Mutating a Nanobody Against an HxlR-Family Regulator

The target is a bacterial DNA-binding transcriptional regulator of the HxlR family.

Target sequence: MRHNEGEVDRPLPGRPVRGSDSGRPMMAALDLFGRRWALRIVWELRFGKSRFSDLRNEIEGISSSTLSQRLSELSAAHIVAQTSDGAYRLSYQGKALLIALGPLELWAKAWAKAVRDGAPEDPADRA

Starting nanobody, numbered sequentially along the chain: EVQLVESGGGLVQAGESLRLSCAASGSISSDDIVGWYRQPPGKQREGVAAIFLGDFTNYAESVKGRFAISKANAKNTVYLQMNSLRPEDTAVYYCKVDESDNAYWGQGTQVTVSS

The two are predicted to dock like this:
């Protein structure tokens, strides 16, 4: 019998899920990315390794406990790794994640422009 | 171990361009993050541009569209093309190679942009 563990708080691909073998990689990724600051930390590491204190300073409003928890989650997901001198870096999968986000960034720019230019609230047609 | 030497800095007027070069003395793996940092006067060093996993590039938002990083593998050299320079781009620019456990820095090259 296995002890209950906090696997609900660590969205990892390949973890047991109720009845779904196809949705777990994408759903695990979405769960992880939906956690506050998770992708922001990945983004801040895009130029190279950073110390905990540097990451905290770059991410305005993050508490030390939240940063520690997010780094633990990202490390368990093999997206971030800790160097021997205690800094944090992107793993190969973390670098690949940044590449995979490129199309989303392009979409987001187009979306922001459409919102700014096109005022998507078509009820403005009320006149 | 990698030694890095930056060149190409100088004094320019706002709106002008500069091209920085970083010559590396050792082999750079495709897994390495290679890029540029800068340290503005009185401020902490900040990331500017990076290239890794072949040709994937990233930029700080403040320089996107104006700066371009590129790599000449045959020359073991990384470039930073800086266009439409502004006074706030004034900084010491550092080349960096970020390996798994180690980071190697150049000594820096000064870029000064006058208004």
């Amino acid at each position: 019998m296995r002890h209950n563990e906090g696997e609900v708080d660590r969205p990892l691909p390949g973890r047991p899920v109720r009845g779904s073998d196809s949705g777990r990689p994408m759903m695990a990724a979405l769960d992880l990315f939906g956690r506050r600051w998770a992708l922001r930390i990945v983004w801040e590491l895009r130029f190279g390794k950073s110390r905990f204190s540097d990451l905290r300073n770059e991410i305005e409003g993050i508490s030390s406990s939240t940063l520690s928890q997010r780094l633990s989650e990202l490390s368990a997901a093999h997206i971030v790794a800790q160097t021997s001198d205690g800094a944090y870096r992107l793993s190969y999968q973390g670098k690949a994640l940044l590449i995979a986000l490129g199309p989303l960034e392009l979409w987001a720019k187009a979306w922001a422009k459409a919102v700014r230019d096109g005022a998507p609230e078509d009820p403005a047609d009320r006149a | 171990e990698v030694q890095l030497v930056e060149s190409g800095g100088g004094l320019v007027q706002a709106g002008e361009s500069l091209r920085l070069s970083c010559a590396a003395s050792g082999s750079i793996s495709s897994d390495d993050i290679v890029g540029w940092y800068r340290q503005p006067p009185g401020k902490q060093r900040e990331g500017v541009a990076a290239i890794f996993l072949g040709d994937f590039t990233n930029y700080a938002e403040s320089v996107k569209g104006r700066f371009a990083i590129s790599k000449a593998n045959a020359k073991n050299t990384v470039y930073l093309q800086m266009n439409s320079l502004r006074p706030e781009d004034t900084a010491v620019y550092y080349c960096k190679v970020d390996e798994s456990d180690n980071a190697y820095w150049g000594q820096g090259t000064q870029v000064t942009v006058s208004s």

All structures and binding effects here are computed predictions, not laboratory measurements.

Step 1. D98G makes the modelled interaction weaker, so the starting design remains the template, the best design so far. Asp98, in the binder's CDR3, rests against target Gly48 and hydrogen-bonds to the backbone of Lys49. Glycine has no side chain to do this, and the variant cannot be placed reliably on the target.

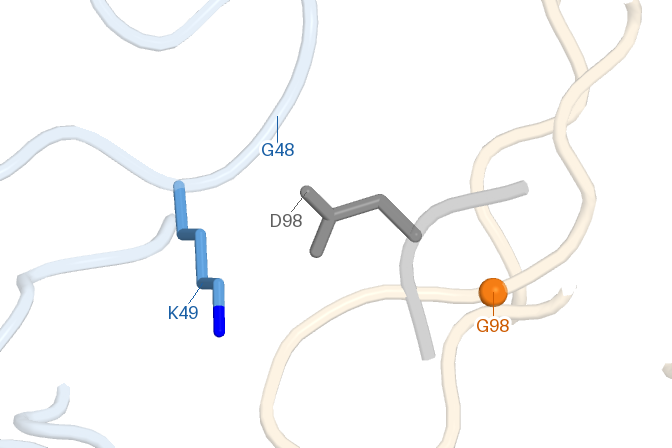
D98G beside target Gly48 and Lys49, with the old side chain gray, the new one orange and target residues blue. Each close-up shows one of several predicted models, with close polar atoms joined by dashes; the text follows the consensus of the predictions, so the two can differ.

Step 2. With A103L in CDR3, the modelled interaction is weaker, and alanine stays. Leucine packs against target Lys49, which alanine only grazes. Other polar contacts appear, but binder Phe56 leaves target Leu98 and binder Ser100 loses its backbone hydrogen bond to target Arg89. These losses may outweigh the gains.

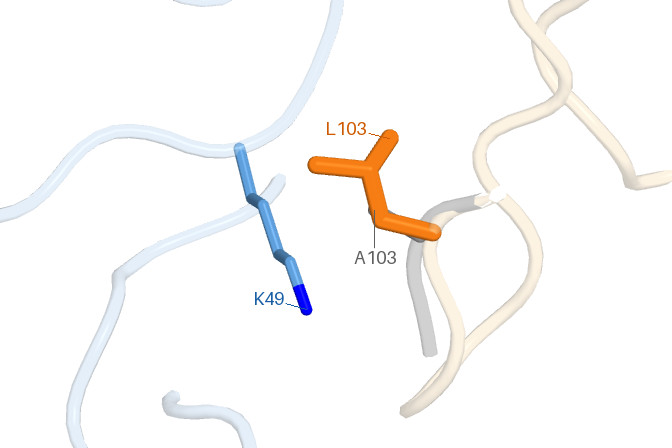
A103L near target Lys49.

Step 3. D101P weakens the modelled interaction and is dropped. Proline keeps this CDR3 position's backbone hydrogen bond to target Lys49, but loses aspartate's bonds to the side chain and backbone of target Ser84. Binder Ser100 also releases target Arg89. A polar side chain, or a less constrained backbone, seems to matter here.

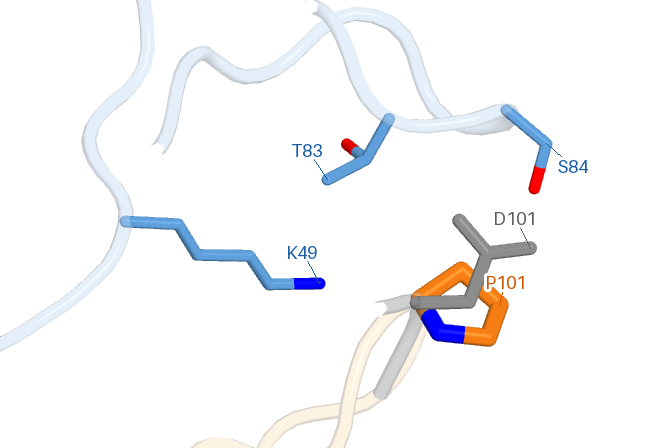
D101P with target Lys49, Thr83 and Ser84.

Step 4. D98Y leaves the modelled interaction much weaker and is discarded. As with glycine, no dependable binding position emerges. Since both removing and enlarging the side chain disrupt the model, aspartate probably offers a particular fit of size and polarity against target Gly48 and Lys49.

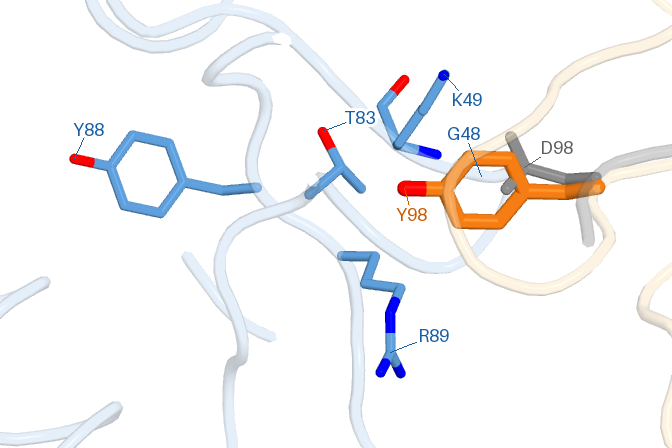
D98Y laid onto the template's pose, with target Gly48, Lys49, Thr83, Tyr88 and Arg89.

Step 5. K96R makes the modelled interaction stronger and enters the template. In CDR3, lysine only brushes the target's Phe47–Lys49 loop, whereas arginine hydrogen-bonds to the Lys49 backbone, plausibly helped by its longer reach and broad guanidinium group. Binder Asn58 also gains a hydrogen bond to target Arg46, and binder Asp101 settles against target Ser84.

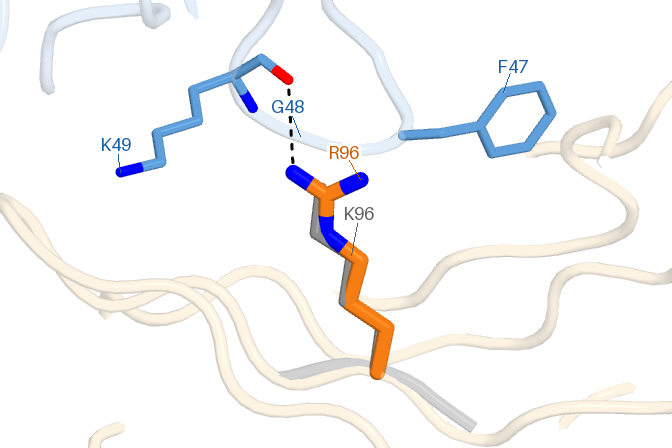
K96R beside target Phe47, Gly48 and Lys49.

Step 6. After F56Y the modelled interaction is about the same, and the template keeps phenylalanine. Either ring at this CDR2 position lies against Leu98 and Ile99 on a target helix. The added hydroxyl finds no evident partner.

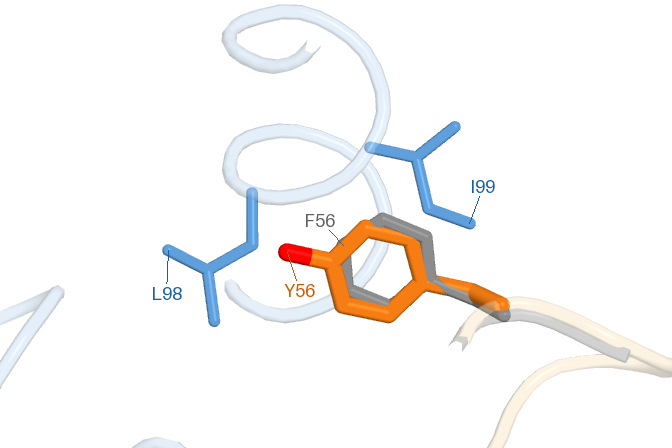
F56Y against target Leu98 and Ile99.

Step 7. The modelled interaction gets stronger with N58T, which is carried forward. In CDR2, threonine preserves asparagine's packing and hydrogen bonding with target Arg46, while giving up contact with target Trp43. The contacts alone do not explain the gain, though a compact, branched side chain may cost less to hold in place.

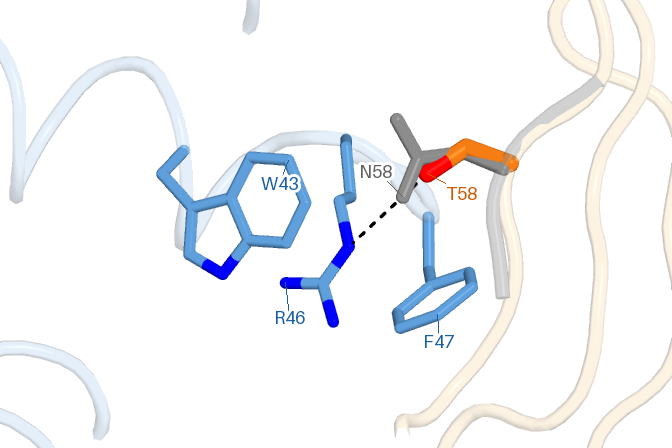
N58T with target Trp43, Arg46 and Phe47.

Step 8. D32L gives a weaker modelled interaction and is set aside. This CDR1 aspartate lies at the edge of contact with target Lys95, and leucine finds no lasting partner, although binder Asp101 now reaches target Thr83. Losing a negative charge near the lysine may be the cost, but the contacts do not establish this.

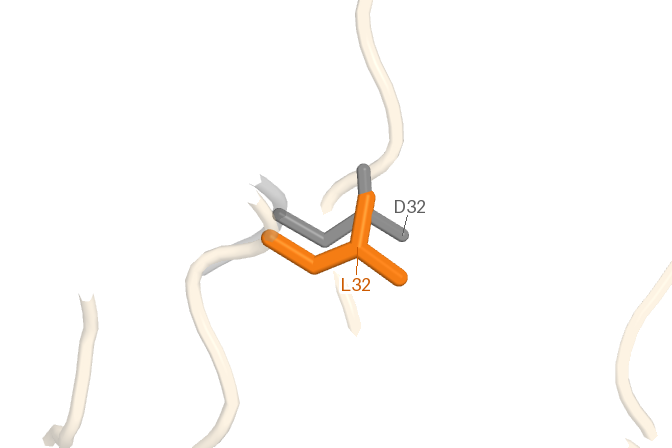
D32L, with no target residue close enough to be drawn.

Step 9. T58E weakens the modelled interaction, so threonine is retained. Glutamate still packs against target Arg46 and replaces the hydrogen bond with a salt bridge. Pairing opposite charges is no guarantee of improvement: here it may not repay the cost of immobilizing a longer side chain and stripping water from it.

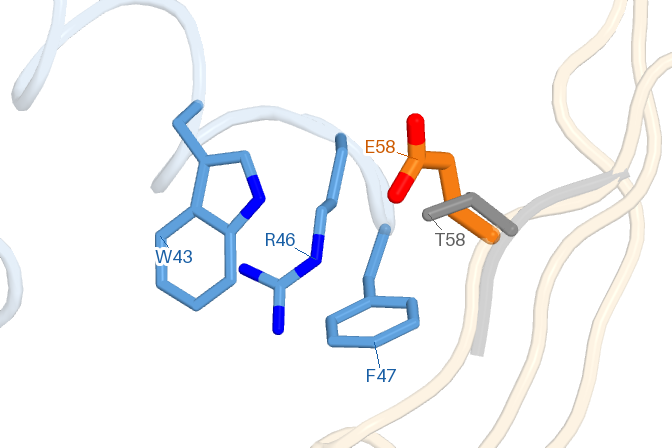
T58E with target Trp43, Arg46 and Phe47.

Step 10. D101E leaves the modelled interaction essentially unchanged and is not adopted. Glutamate maintains the hydrogen bonds to target Lys49 and Ser84, while its packing shifts from Ser84 to Thr83. Together with the proline result, this suggests that the acidic group matters more than its exact reach.

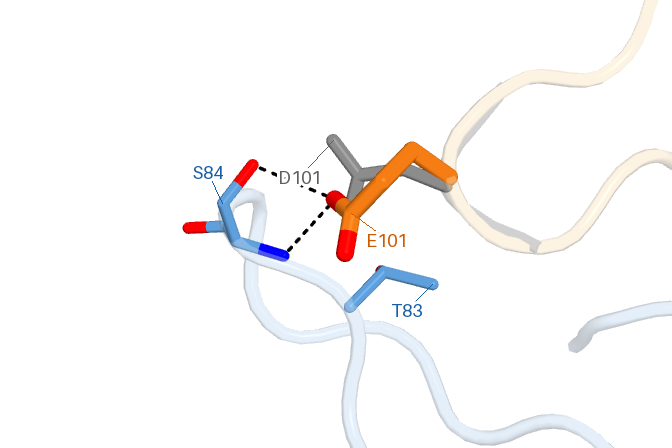
D101E beside target Thr83 and Ser84.

Step 11. N102M makes little difference to the modelled interaction, and asparagine stays. Both side chains at this CDR3 position merely skim target Lys49, so methionine's hydrophobic surface has little to cover.

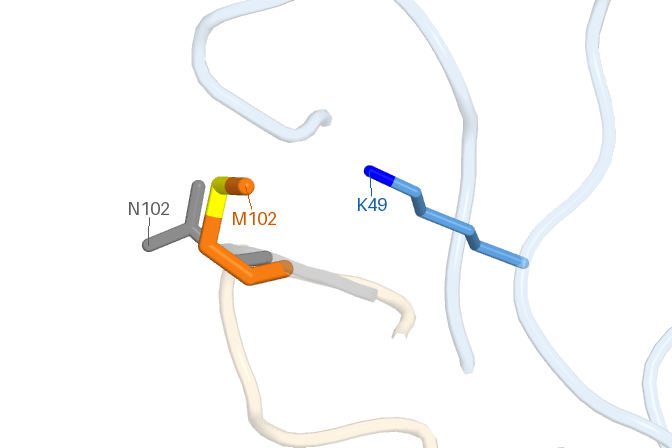
N102M near target Lys49.

Step 12. S100G strengthens the modelled interaction and joins the template. This CDR3 position loses its backbone hydrogen bond to Arg89, on a target strand. Its neighbor Asp101, however, forms a salt bridge with that arginine and packs against target Thr83, giving up its packing and side-chain hydrogen bond with Ser84 while holding the Ser84 backbone. Glycine's flexibility probably permits the exchange.

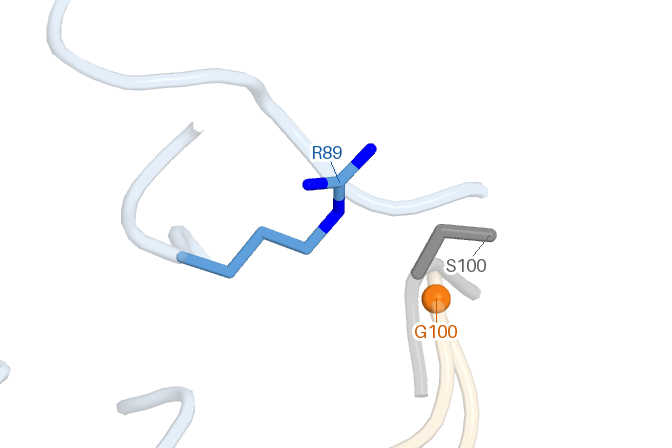
S100G near target Arg89.

Step 13. With I33S, the modelled interaction becomes much weaker, and isoleucine is kept. Ile33 in CDR1 packs against both target Phe47 and Lys95, bridging a loop and a helix. Serine offers a hydrogen bond to Lys95 but none of that packing. Binder Asp31 also loses its backbone hydrogen bond and salt bridge to Lys95, and binder Asp98 lifts off target Gly48. Isoleucine's nonpolar bulk appears to support the surrounding contacts.

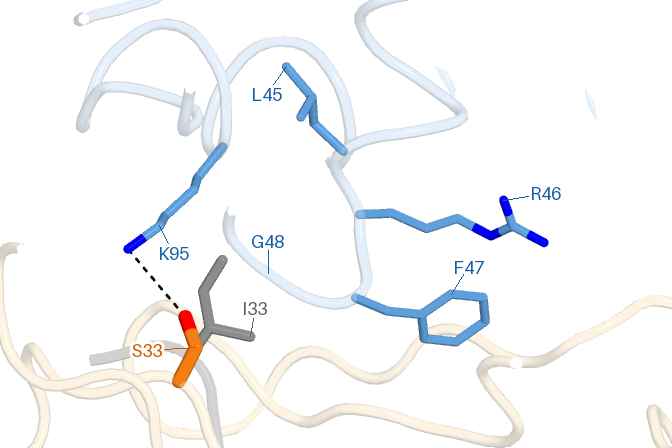
I33S among target Leu45, Arg46, Phe47, Gly48 and Lys95.

Step 14. The modelled interaction holds roughly level with L53M, leaving the template as it is. Leu53 in CDR2 covers target Tyr92, Lys95, Ala96 and Ile99. Methionine reaches all but Ala96, and binder Asp31 loses its salt bridge to Lys95. This helical patch seems to accept either hydrophobic shape.

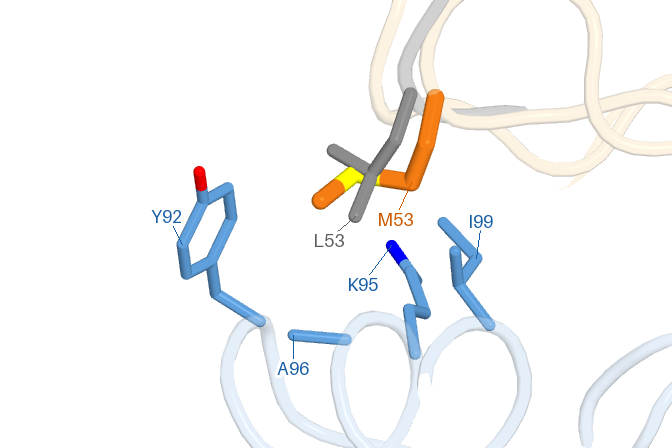
L53M against target Tyr92, Lys95, Ala96 and Ile99.

Step 15. N102E has no clear effect on the modelled interaction and is not kept. Glutamate comes just within reach of target Lys49 and Ser84 but forms no salt bridge. Its similarity in outcome to methionine fits a position on the fringe of the interface.

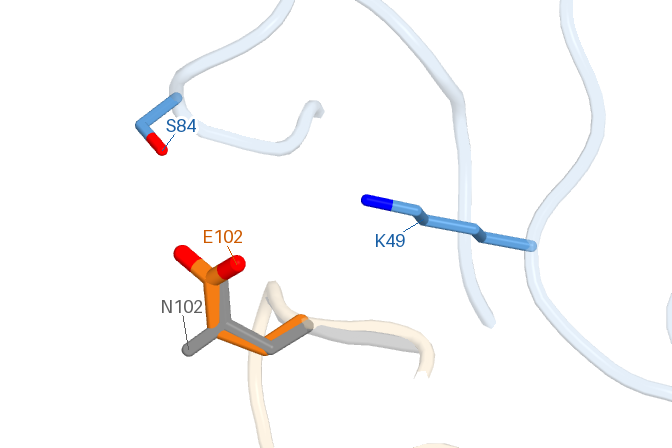
N102E near target Lys49 and Ser84.

Step 16. A50P makes the modelled interaction weaker, so alanine remains. At the start of CDR2, Ala50 packs against target Phe47. Proline keeps this contact and adds Arg46, while binder Ile33 and Thr58 reach target Arg46 and Trp43, respectively. The extra packing does not explain the decline; proline's rigid ring and missing amide hydrogen may strain the binder's backbone.

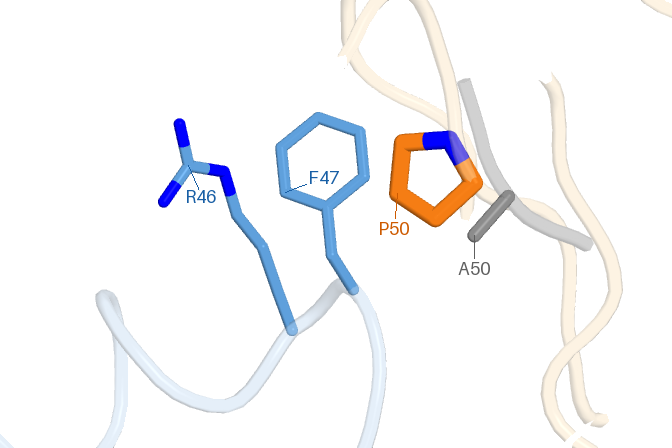
A50P beside target Arg46 and Phe47.

Step 17. Y59F yields a comparable modelled interaction, and tyrosine is retained. This CDR2 residue has only glancing contact with target Arg46 and Phe47. With phenylalanine, its backbone hydrogen-bonds to Arg46, but neither that bond nor the missing hydroxyl has a clear net effect.

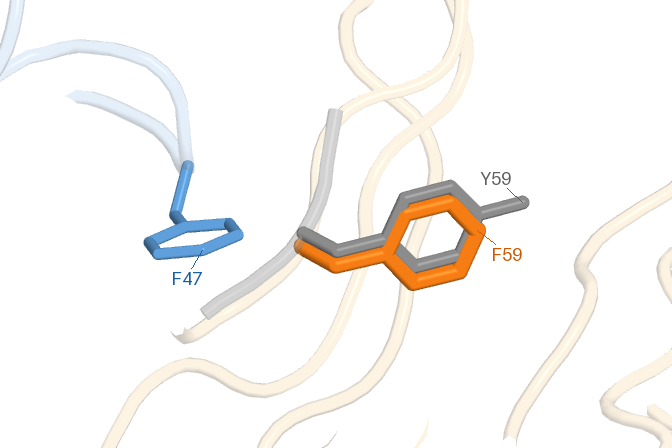
Y59F near target Phe47.

Step 18. With T58Y the modelled interaction stays about level, and the template keeps threonine. Tyrosine packs against target Trp43, Arg46 and Leu98 and hydrogen-bonds to the backbone of Leu98 and Ile99. Binder Ile33 and Phe52 gain contact with target Gly48 and Ile99, respectively. The hydrogen bond to Arg46 disappears, however, which may offset the broader footprint.

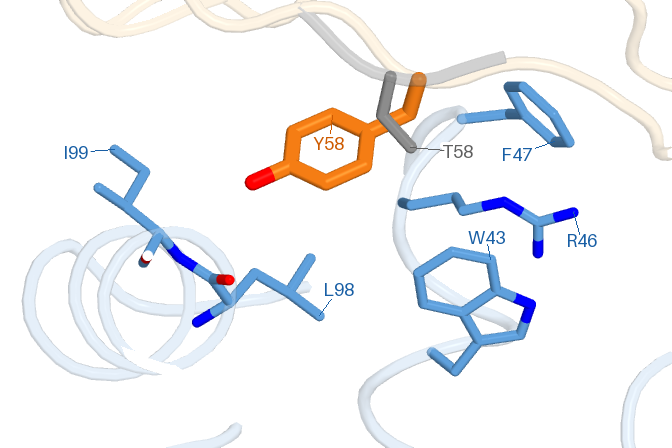
T58Y with target Trp43, Arg46, Phe47, Leu98 and Ile99.

The best design is K96R+N58T+S100G. Its modelled interaction is much stronger than the starting nanobody's, and its interface is predicted with confidence.

Final sequence: EVQLVESGGGLVQAGESLRLSCAASGSISSDDIVGWYRQPPGKQREGVAAIFLGDFTTYAESVKGRFAISKANAKNTVYLQMNSLRPEDTAVYYCRVDEGDNAYWGQGTQVTVSS

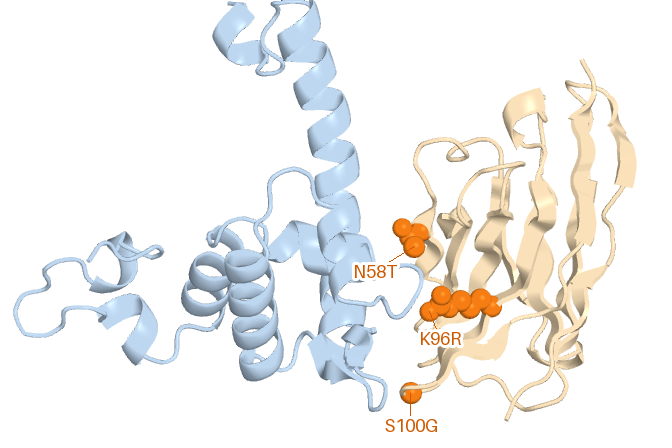
The final complex, with the target pale blue, the binder pale orange and the side chains that differ from the start as orange spheres.

For this target, the predictions favor a hydrophobic center bordered by well-placed polar groups. Binder Ile33, Tyr37 and Ala50 pack against target Phe47, with Tyr37 also bonding to its backbone. Binder Phe52, Leu53 and Phe56 cover the target helix from Tyr92 to Ile99, where similar hydrophobic or aromatic replacements at 53 and 56 are tolerated. Binder Asp31 pairs with target Lys95, and framework Glu61 and Lys64 pair with target Lys109 and Glu105, though each also lies near a like charge.

In CDR3, the predictions favor Arg96 and Asp98 bonding to the target's Lys49 backbone, and an acid at 101 with glycine before it, which appears to bring the acid to target Arg89. Opposite target Arg46, they favor a neutral residue at binder position 58, with threonine and tyrosine about equal.

They argue against replacing the binder's Asp98 with glycine or tyrosine, shrinking Ile33 to serine, placing proline at 50 or 101, leucine at 32 or 103, or glutamate at 58. The changes tried at 59 and 102 offer little, and an added contact does not by itself mean stronger predicted binding.